# An antibody Fv against a helix and loop surface of a HicB-like antitoxin

How can an antibody cover greasy side chains while also satisfying the acidic groups and exposed backbone that lie among them? That is the problem posed by this site on a bacterial HicB-like antitoxin domain-containing protein, where a helix and its neighboring loops put all three close together. Burying hydrocarbon generally pays, but burying a polar group without a partner has a cost.

Target sequence: MKKDLTYFESLPWRVIIDPERQDDGSVIFVASHPDFDGVLGTGETPEEALTDLYAARRSMIEALLAEGYPVPEPTVTPFAVE

Starting Fv: VH: QVQLQESGPGLVKPSETLSLTCTVSGGSIKGNYNQWGWIRQPPGKGLEWIGSINYEGSPKYNPSLKSRVTISVDTSKNQFSLKMNSMTAADTAVYYCARLKLTLLDLRRRIYVTYIDYWGQGTLVTVSS VL: QSALTQPPSVSGAPGQRVAISCTGSSASIGEDTPVHWYQQLPRTAPKLLIYGSSKRASGVPDRFSGSQSGTSASLVITGLQPEDEADYFCQSRDKSLKAHVFGTGTKVTVL

A model of the two together, with the target as the first chain:
């Protein structure tokens, strides 16, 4: 098996971090990968949300590999601006 | 809705090879978070997982059967197949193809589970002695 | 070996409660290896009933419920109906075998 956890974690995953207002007026951050359905991170700061997203991604990749499922790979757009 | 249909001979002579094909309709075999599996059930008895394969061609086998089982996939035909060598009377069973699905059970604990969400209707294979 | 153990049969009158046990080991039933349940009506393919020990599949009546404690799981049918007469199988993933394993099966008879 030539694609392992290190391989998938090194891919150029895009990240979206959205602020969400809670009922009590506070804001949390939700991080996601557009190309990786089913992984999500949250936190009180964008940095916490991103760290949580990476932990969720690792867990999902480990589960997919251990159970024999294909792991998604991101699509890279040439000359991306954003 | 995904549907699965087994096809192949219903009679196999002892020592010969069983060959079955499962055709997937109502969805693509290339779906994420799916595996495609074979399960068998001797008449009046319980269920045994034989093995499964993902659409990239990576199989998992029941260790008790691994030495004589090969599972393959043909994505261009939306099909996957079972070959089982050295058949004996003990291998007489209904053979089911199935879709195994990965689902997130608990986000906080990050528990992922695999269960069978679709079964074929089954095909009886008799090994005549 | 590593088959999950179920009673061979249970019975109840219409409207009664029946329970089916599924017993495994620390390798086959645990927090990260929950139990799934399948119903097999006579001469038909099995169908998913419960997954993740307690979650009902789509279209399954709420009189079917599941639970897990330690290395055992239970399927409970309340308000037993004649159409519930079937074979029931539990299933989990055995971490030691790296294989999916099924229970020995339980025939439910409606009296």
């Amino acid at each position: 098996m030539k694609k392992d956890l290190t391989y998938f974690e090194s891919l150029p995953w895009r990240v979206i971090i959205d602020p969400e207002r809670q009922d009590d007026g506070s804001v949390i951050f939700v991080a996601s990968h557009p190309d990786f359905d089913g992984v999500l991170g949250t936190g009180e700061t964008p940095e916490e949300a991103l760290t949580d997203l990476y932990a969720a991604r690792r867990s999902m990749i480990e589960a997919l590999l251990a159970e024999g499922y294909p792991v998604p790979e991101p699509t890279v757009t040439p000359f991306a601006v954003e | 809705q995904v549907q699965l249909q087994e096809s192949g001979p219903g009679l196999v002579k002892p020592s010969e090879t069983l060959s079955l094909t499962c055709t997937v309709s109502g969805g693509s075999i290339k779906g994420n978070y799916n595996q495609w599996g074979w399960i068998r059930q001797p008449p009046g008895k319980g269920l045994e997982w034989i093995g499964s394969i993902n659409y990239e061609g990576s199989p998992k086998y029941n260790p008790s059967l691994k030495s004589r089982v090969t599972i393959s996939v043909d994505t261009s035909k939306n099909q996957f197949s079972l070959k089982m060598n050295s058949m004996t009377a003990a291998d007489t069973a209904v053979y089911y193809c199935a879709r195994l699905k990965l689902t997130l059970l608990d986000l906080r604990r990050r528990i992922y589970v695999t269960y069978i969400d679709y079964w074929g209707q089954g095909t009886l294979v008799t090994v005549s002695s | 070996q590593s088959a999950l153990t179920q009673p061979p049969s249970v019975s109840g009158a219409p409207g009664q409660r029946v329970a089916i046990s599924c017993t495994g080991s620390s390798a086959s039933i645990g927090e990260d290896t929950p139990v799934h349940w399948y119903q097999q009506l006579p001469r038909t393919a099995p169908k998913l009933l419960i997954y993740g020990s307690s979650k009902r599949a789509s279209g399954v009546p709420d009189r079917f419920s599941g639970s897990q404690s330690g290395t055992s799981a239970s399927l409970v049918i309340t308000g037993l109906q004649p159409e519930d007469e079937a074979d029931y199988f539990c299933q989990s993933r055995d971490k030691s075998l790296k294989a999916h394993v099924f229970g020995t099966g339980t025939k439910v008879t409606v009296l």

All structures and binding effects described here are computed predictions, and none comes from a laboratory measurement. Numbering is sequential along each chain, and antibody residues are marked VH or VL. Each mutant is built on and compared with the incumbent, the best design so far.

At the start, VH Y33 and VH L102 cover target M60 and L64, while VH R110 and VH Y112 lie along the same helix. CDR-H2 meets target G68 and P70, and VL R93 forms a salt bridge with target E67.

## CDR-H3 beside target M60

What does VH L104I do in CDR-H3? The mutant outperforms the starting design in silico and becomes the incumbent. Leucine has no steady contact with the target, whereas isoleucine rests against target G38 and M60. Moving the branch closer to the backbone probably suits the shape of this patch. VH K60 and VH T114 also gain contacts with target E67.

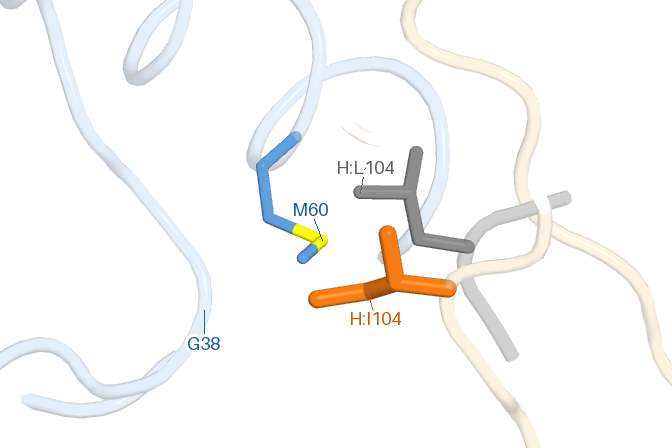
VH L104I beside target G38 and M60, with the old side chain in gray, the new one in orange and target residues in blue. Only one of the repeated predictions is pictured each time, with dashes for its possible hydrogen bonds; the text follows the consensus of the predictions, so the two can differ.

## CDR-H1 and the target loops

How does VH N32Q + N34S fare in CDR-H1? The pair is computed to be favorable, and both mutations carry forward. VH position 32 trades a glancing contact with target P72 for one with D37, and VH position 34 still only brushes target Y69 and P70.

The clearer changes are in CDR-H3. VH R108 gains a hydrogen bond to target T42 and a salt bridge with target D52, and VH Y112 gains a hydrogen bond to target S59, though VH L102 and VH R110 lose contacts. The benefit may be indirect, and neither mutation can be credited alone.

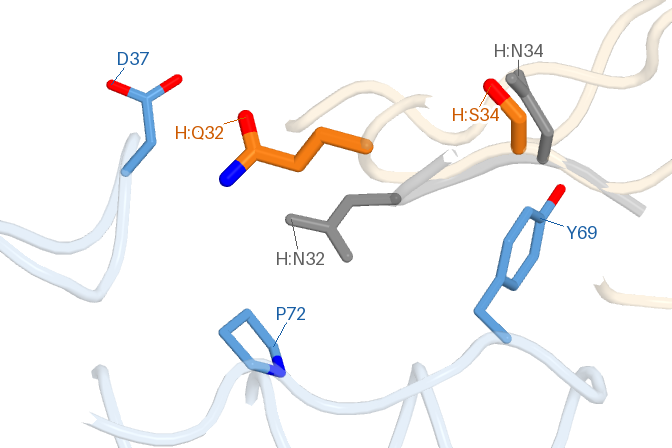
VH N32Q + N34S with target D37, Y69 and P72.

What follows from VH Q35N + I116F, in CDR-H1 and CDR-H3 respectively? This mutant outperforms the incumbent in silico and replaces it. The shorter amide at VH position 35 moves its hydrogen bond from the backbone of target E67 to that of G68 and stays against Y69. The backbone of VH L100 gains a hydrogen bond to target Y69 as VH T114 loses one. Neither residue at VH position 116 touches the target steadily, so the amide is the likelier cause, although this pair cannot establish that.

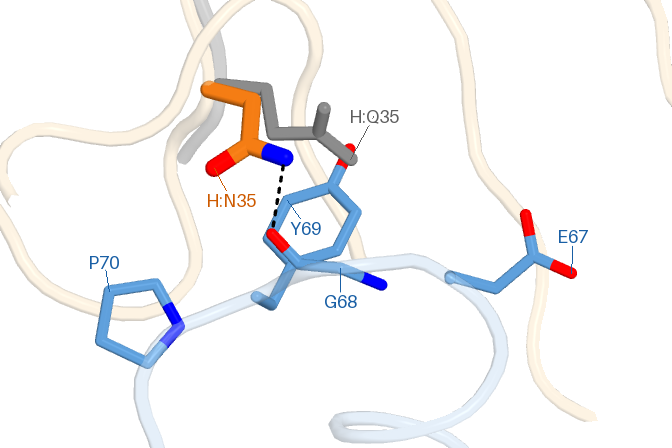
VH Q35N with target E67, G68, Y69 and P70.

What happens with VH N35Q + T103V, which restores the glutamine and alters CDR-H3? The combination is computed to be unfavorable and is dropped. Glutamine bonds to the backbone of target E67 again, and VH Y33 loses both its hydrogen bond to the target D37 backbone and its contact with M60. VH position 103 has no steady contact before or after. The longer amide may disturb the seating of CDR-H1.

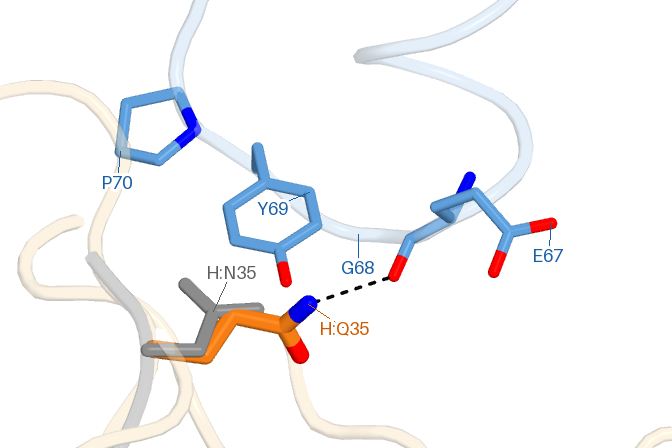
VH N35Q beside target E67, G68, Y69 and P70.

## The target helix and the loop that follows it

How does the CDR-H3 mutation VH R110S compare? It underperforms in silico, so arginine stays. Arginine lies across target A56 and S59, while serine makes no steady contact. VH I104 and VH L107 also lose their contacts with target G38 and L40, respectively. The long arginine side chain plausibly serves as a packing surface that helps position the loop.

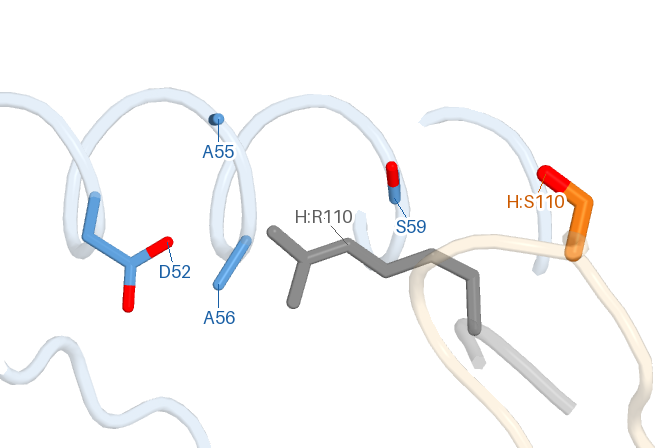
VH R110S with target D52, A55, A56 and S59.

What about changing CDR-H1 and CDR-H3 together with VH N35Q + R110S? The result is computed to be strongly unfavorable, and the incumbent stands. The amide's hydrogen bond moves from the target G68 backbone to that of E67, and serine only grazes target S59. VH Y33, VH E56 and VH I104 all lose packing. New helix contacts from VH L107 and VH Y112 apparently fail to compensate.

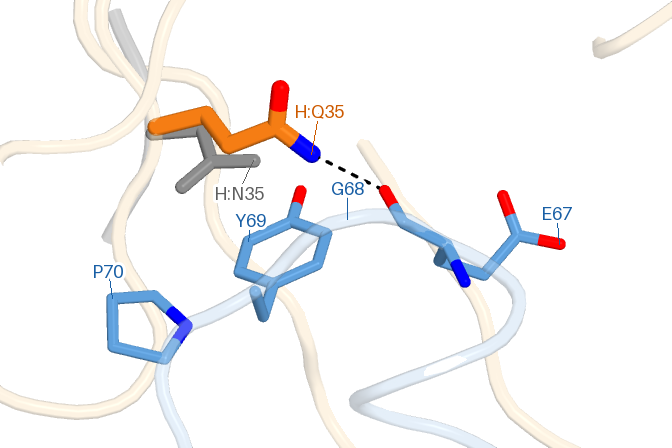
The VH N35Q mutation of this pair, with target E67, G68, Y69 and P70.

How does VH N35Q + K60L, whose second mutation lies in CDR-H2, perform? It underperforms in silico and is set aside. Leucine settles against target E67 and G68, which lysine only skims. However, glutamine again bonds to the target E67 backbone in place of G68, and the VH L100 backbone loses its bond to target Y69. Extra packing seems not to offset the altered hydrogen bonds.

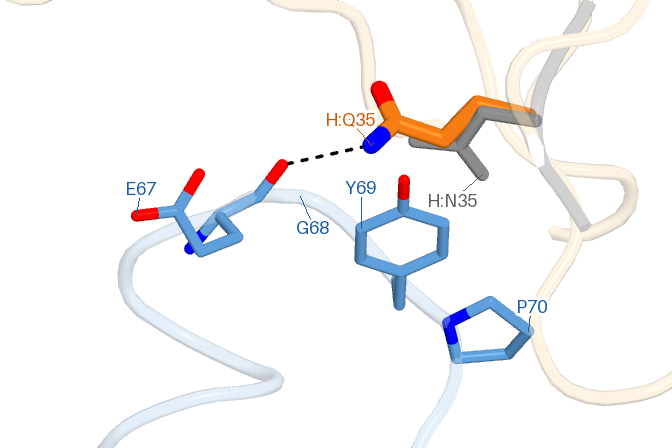
VH N35Q near target E67, G68, Y69 and P70.

What does VH K60L + K101E do by replacing lysines in CDR-H2 and CDR-H3? It is computed to be unfavorable, and both lysines stay. Leucine again lies against target E67 and G68, and VH position 101 remains at the fringe of target Y69. VH L102 loses its contact with target E67, and VH R108 its salt bridge with target D52. The charge reversal could be unsettling CDR-H3, but this mutant does not separate the two changes.

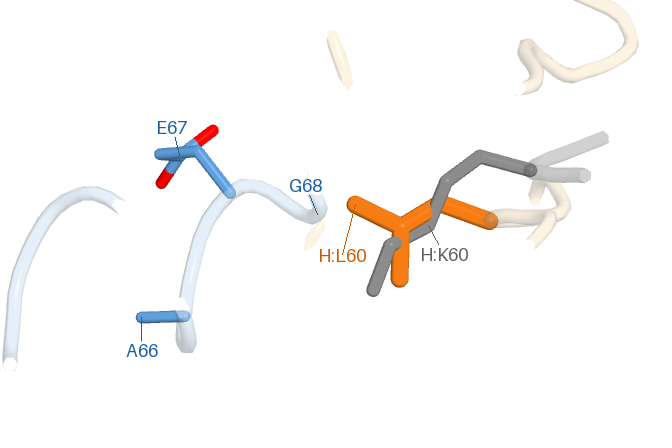
VH K60L with target A66, E67 and G68.

What is the effect of VH N35Q alone? It underperforms by a wide margin in silico, and asparagine is retained. Glutamine touches target G68 and Y69 but bonds to the backbone of E67 instead of G68. Contacts disappear between VH Y33 and target M60, VH L102 and target E67, and VH Y112 and target S59.

This isolates one extra methylene in CDR-H1 and suggests that the amide's reach affects how neighboring residues sit. The contacts do not explain why the penalty is smaller alongside VH T103V or VH K60L.

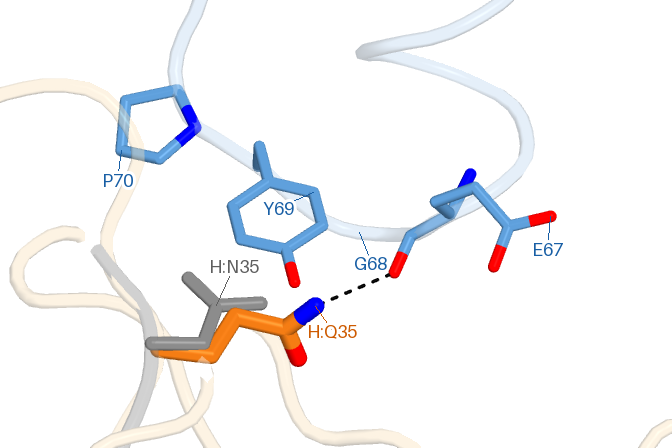
The single mutation VH N35Q with target E67, G68, Y69 and P70.

Where does VH K60L + R110S land? This CDR-H2 and CDR-H3 pair is computed to be strongly unfavorable and is discarded. Leucine scarcely reaches target E67, and serine exchanges arginine's packing against target A56 and S59 for a faint touch on S59. VH Y33, VH E56 and VH I104 lose contacts too. The penalty exceeds that of VH R110S alone, so the leucine may add a cost in this setting.

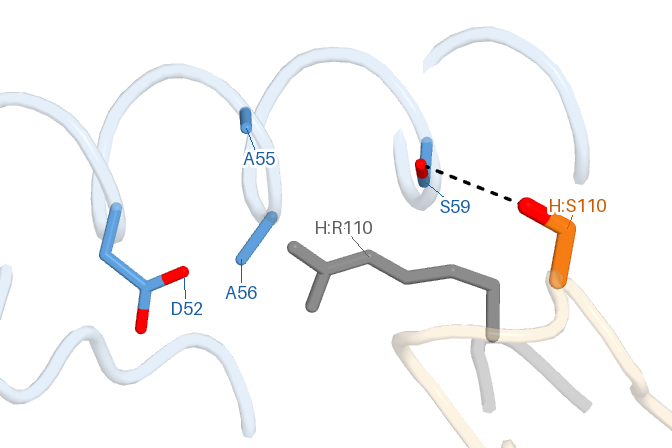
VH R110S beside target D52, A55, A56 and S59.

## Around target E67

What comes of VH K101S + VL R93K, in CDR-H3 and CDR-L3? The mutant underperforms in silico, leaving the incumbent in place. Lysine preserves the VL salt bridge with target E67 and adds packing there, while serine, like the lysine it replaces, hardly meets target Y69. Farther off, VH I104 and VH L107 lose contact with target G38 and L40. Keeping the charge pair is not enough here, and either mutation could be responsible.

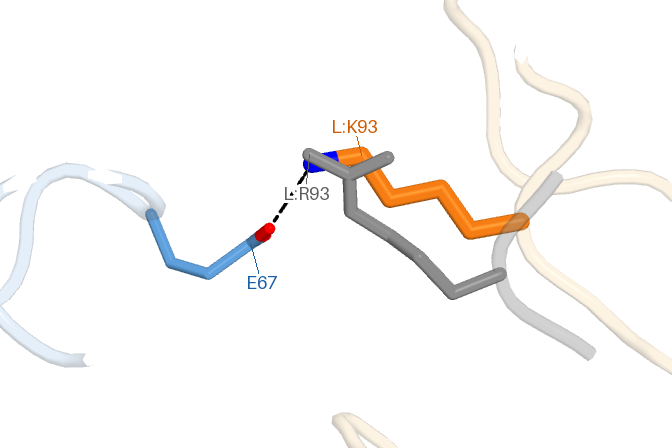
VL R93K with target E67.

How does a hydrophobic side chain in CDR-H1, VH N35I, fare? It is computed to be unfavorable and is not kept. Isoleucine still lies against target Y69, but its side chain cannot hydrogen bond to the G68 backbone. VH E56 and VH L102 also lose packing. Together with the glutamine results, this points to that particular hydrogen bond as asparagine's advantage.

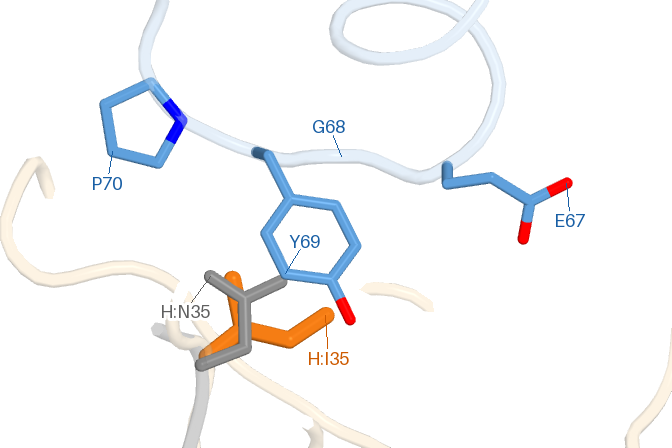
VH N35I with target E67, G68, Y69 and P70.

What does VH K60L do by itself in CDR-H2? It is computed to be roughly neutral, and the incumbent keeps its lysine. Lysine skims target A66, E67 and G68, leucine skims the latter two, and no other contacts change. Such a peripheral position appears to tolerate either side chain when the rest of the design is unchanged.

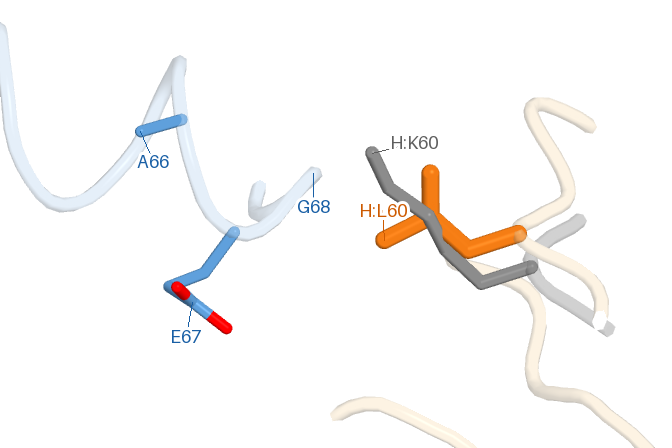
The single mutation VH K60L with target A66, E67 and G68.

## Along CDR-H3

What is the outcome of VH R110K + Y112D? The pair underperforms heavily in silico and is rejected. Lysine gives up arginine's contacts with target A56 and S59 and merely brushes E62. Tyrosine's packing across target S59, M60 and A63 disappears, along with its hydrogen bonds to S59 and the M60 backbone. Aspartate instead sits near the like charge of target E67. Lost helix coverage and repulsion probably both contribute, though their shares are unknown.

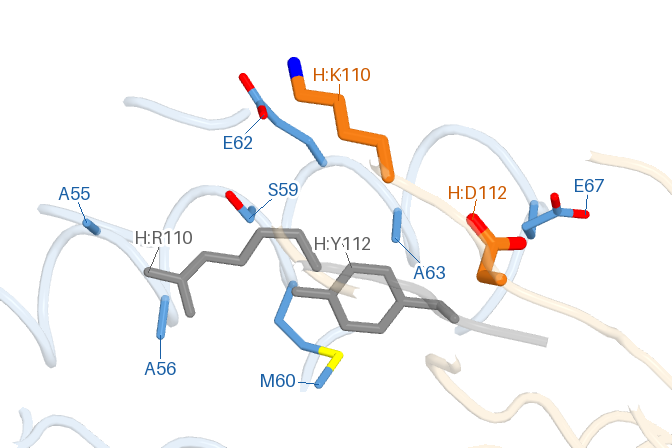
VH R110K + Y112D with target residues including A56, S59, M60, E62, A63 and E67.

How does VH K101E behave alone? The charge reversal is computed to be unfavorable, so lysine remains. Both side chains make only marginal contact with target Y69, so direct contacts do not explain the result. VH L102 loses its packing against target E67, and VH R108 its hydrogen bond to target T42. Every mutant lacking this lysine underperforms, which would fit a role in shaping the loop or complementing an acidic site.

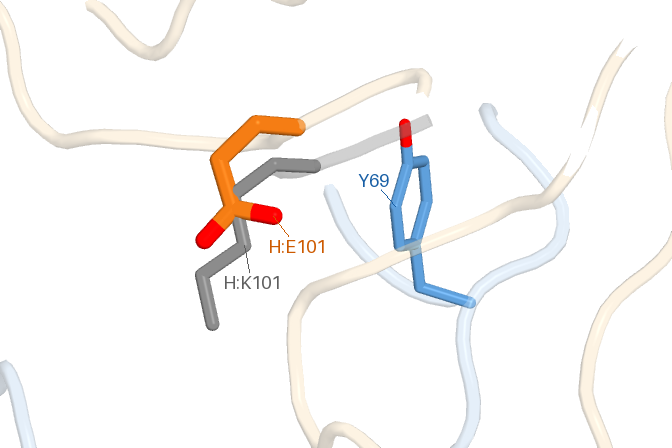
VH K101E with target Y69.

What happens when VH I104L restores the starting residue? The reversion underperforms in silico, and isoleucine stays. Leucine reaches target M60 but loses G38, and VH R108 loses its hydrogen bond to target T42. Isoleucine is thus preferred in two backgrounds, probably for its shape, since the two side chains are isomers.

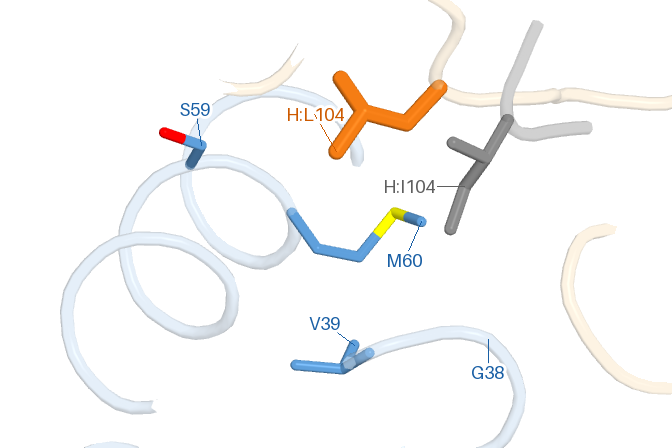
VH I104L with target G38, V39, S59 and M60.

## The whole interface

The best design overall carries VH N32Q + N34S + Q35N + L104I + I116F. It far outperforms the starting Fv in silico, and its interface is predicted with confidence.

Final Fv: VH: QVQLQESGPGLVKPSETLSLTCTVSGGSIKGQYSNWGWIRQPPGKGLEWIGSINYEGSPKYNPSLKSRVTISVDTSKNQFSLKMNSMTAADTAVYYCARLKLTILDLRRRIYVTYFDYWGQGTLVTVSS VL: QSALTQPPSVSGAPGQRVAISCTGSSASIGEDTPVHWYQQLPRTAPKLLIYGSSKRASGVPDRFSGSQSGTSASLVITGLQPEDEADYFCQSRDKSLKAHVFGTGTKVTVL

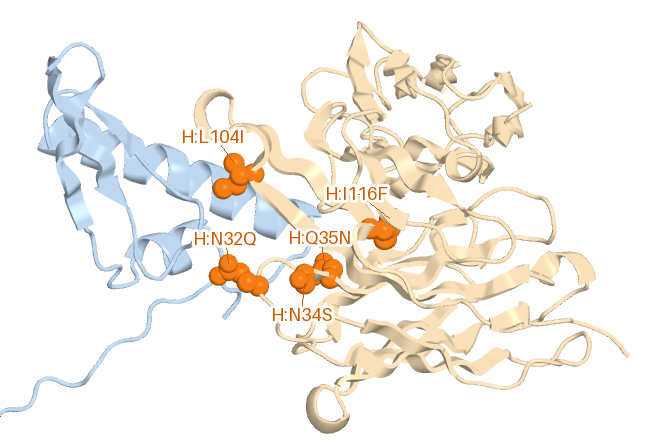
The final complex, with the target in pale blue, the Fv in pale orange and side chains that differ from the start as orange spheres.

The predictions favor hydrophobic cover over target M60, L64 and Y69, supplied by an aromatic ring at VH Y33 and aliphatic side chains at VH L102 and VH I104. The beta-branched isoleucine also reaches target G38. At the target G68 backbone, they favor the short amide of VH N35. Along the helix, they favor the long side chain of VH R110 and the hydrogen-bonding ring of VH Y112, although the tyrosine is changed only as part of a pair.

Around this center, the modelled interface pairs positive VH R108 and VL R93 with target D52 and E67. VH L107 covers target L40 and A56, VH N54 bonds to the target G68 backbone, and VH Y55 and VH E56 meet target P70. None of these is tested individually.

The predictions argue against glutamine or isoleucine at VH position 35, leucine at VH position 104, serine at VH position 110 and glutamate at VH position 101. With less certainty, they also disfavor an acid at VH position 112, close to target E67.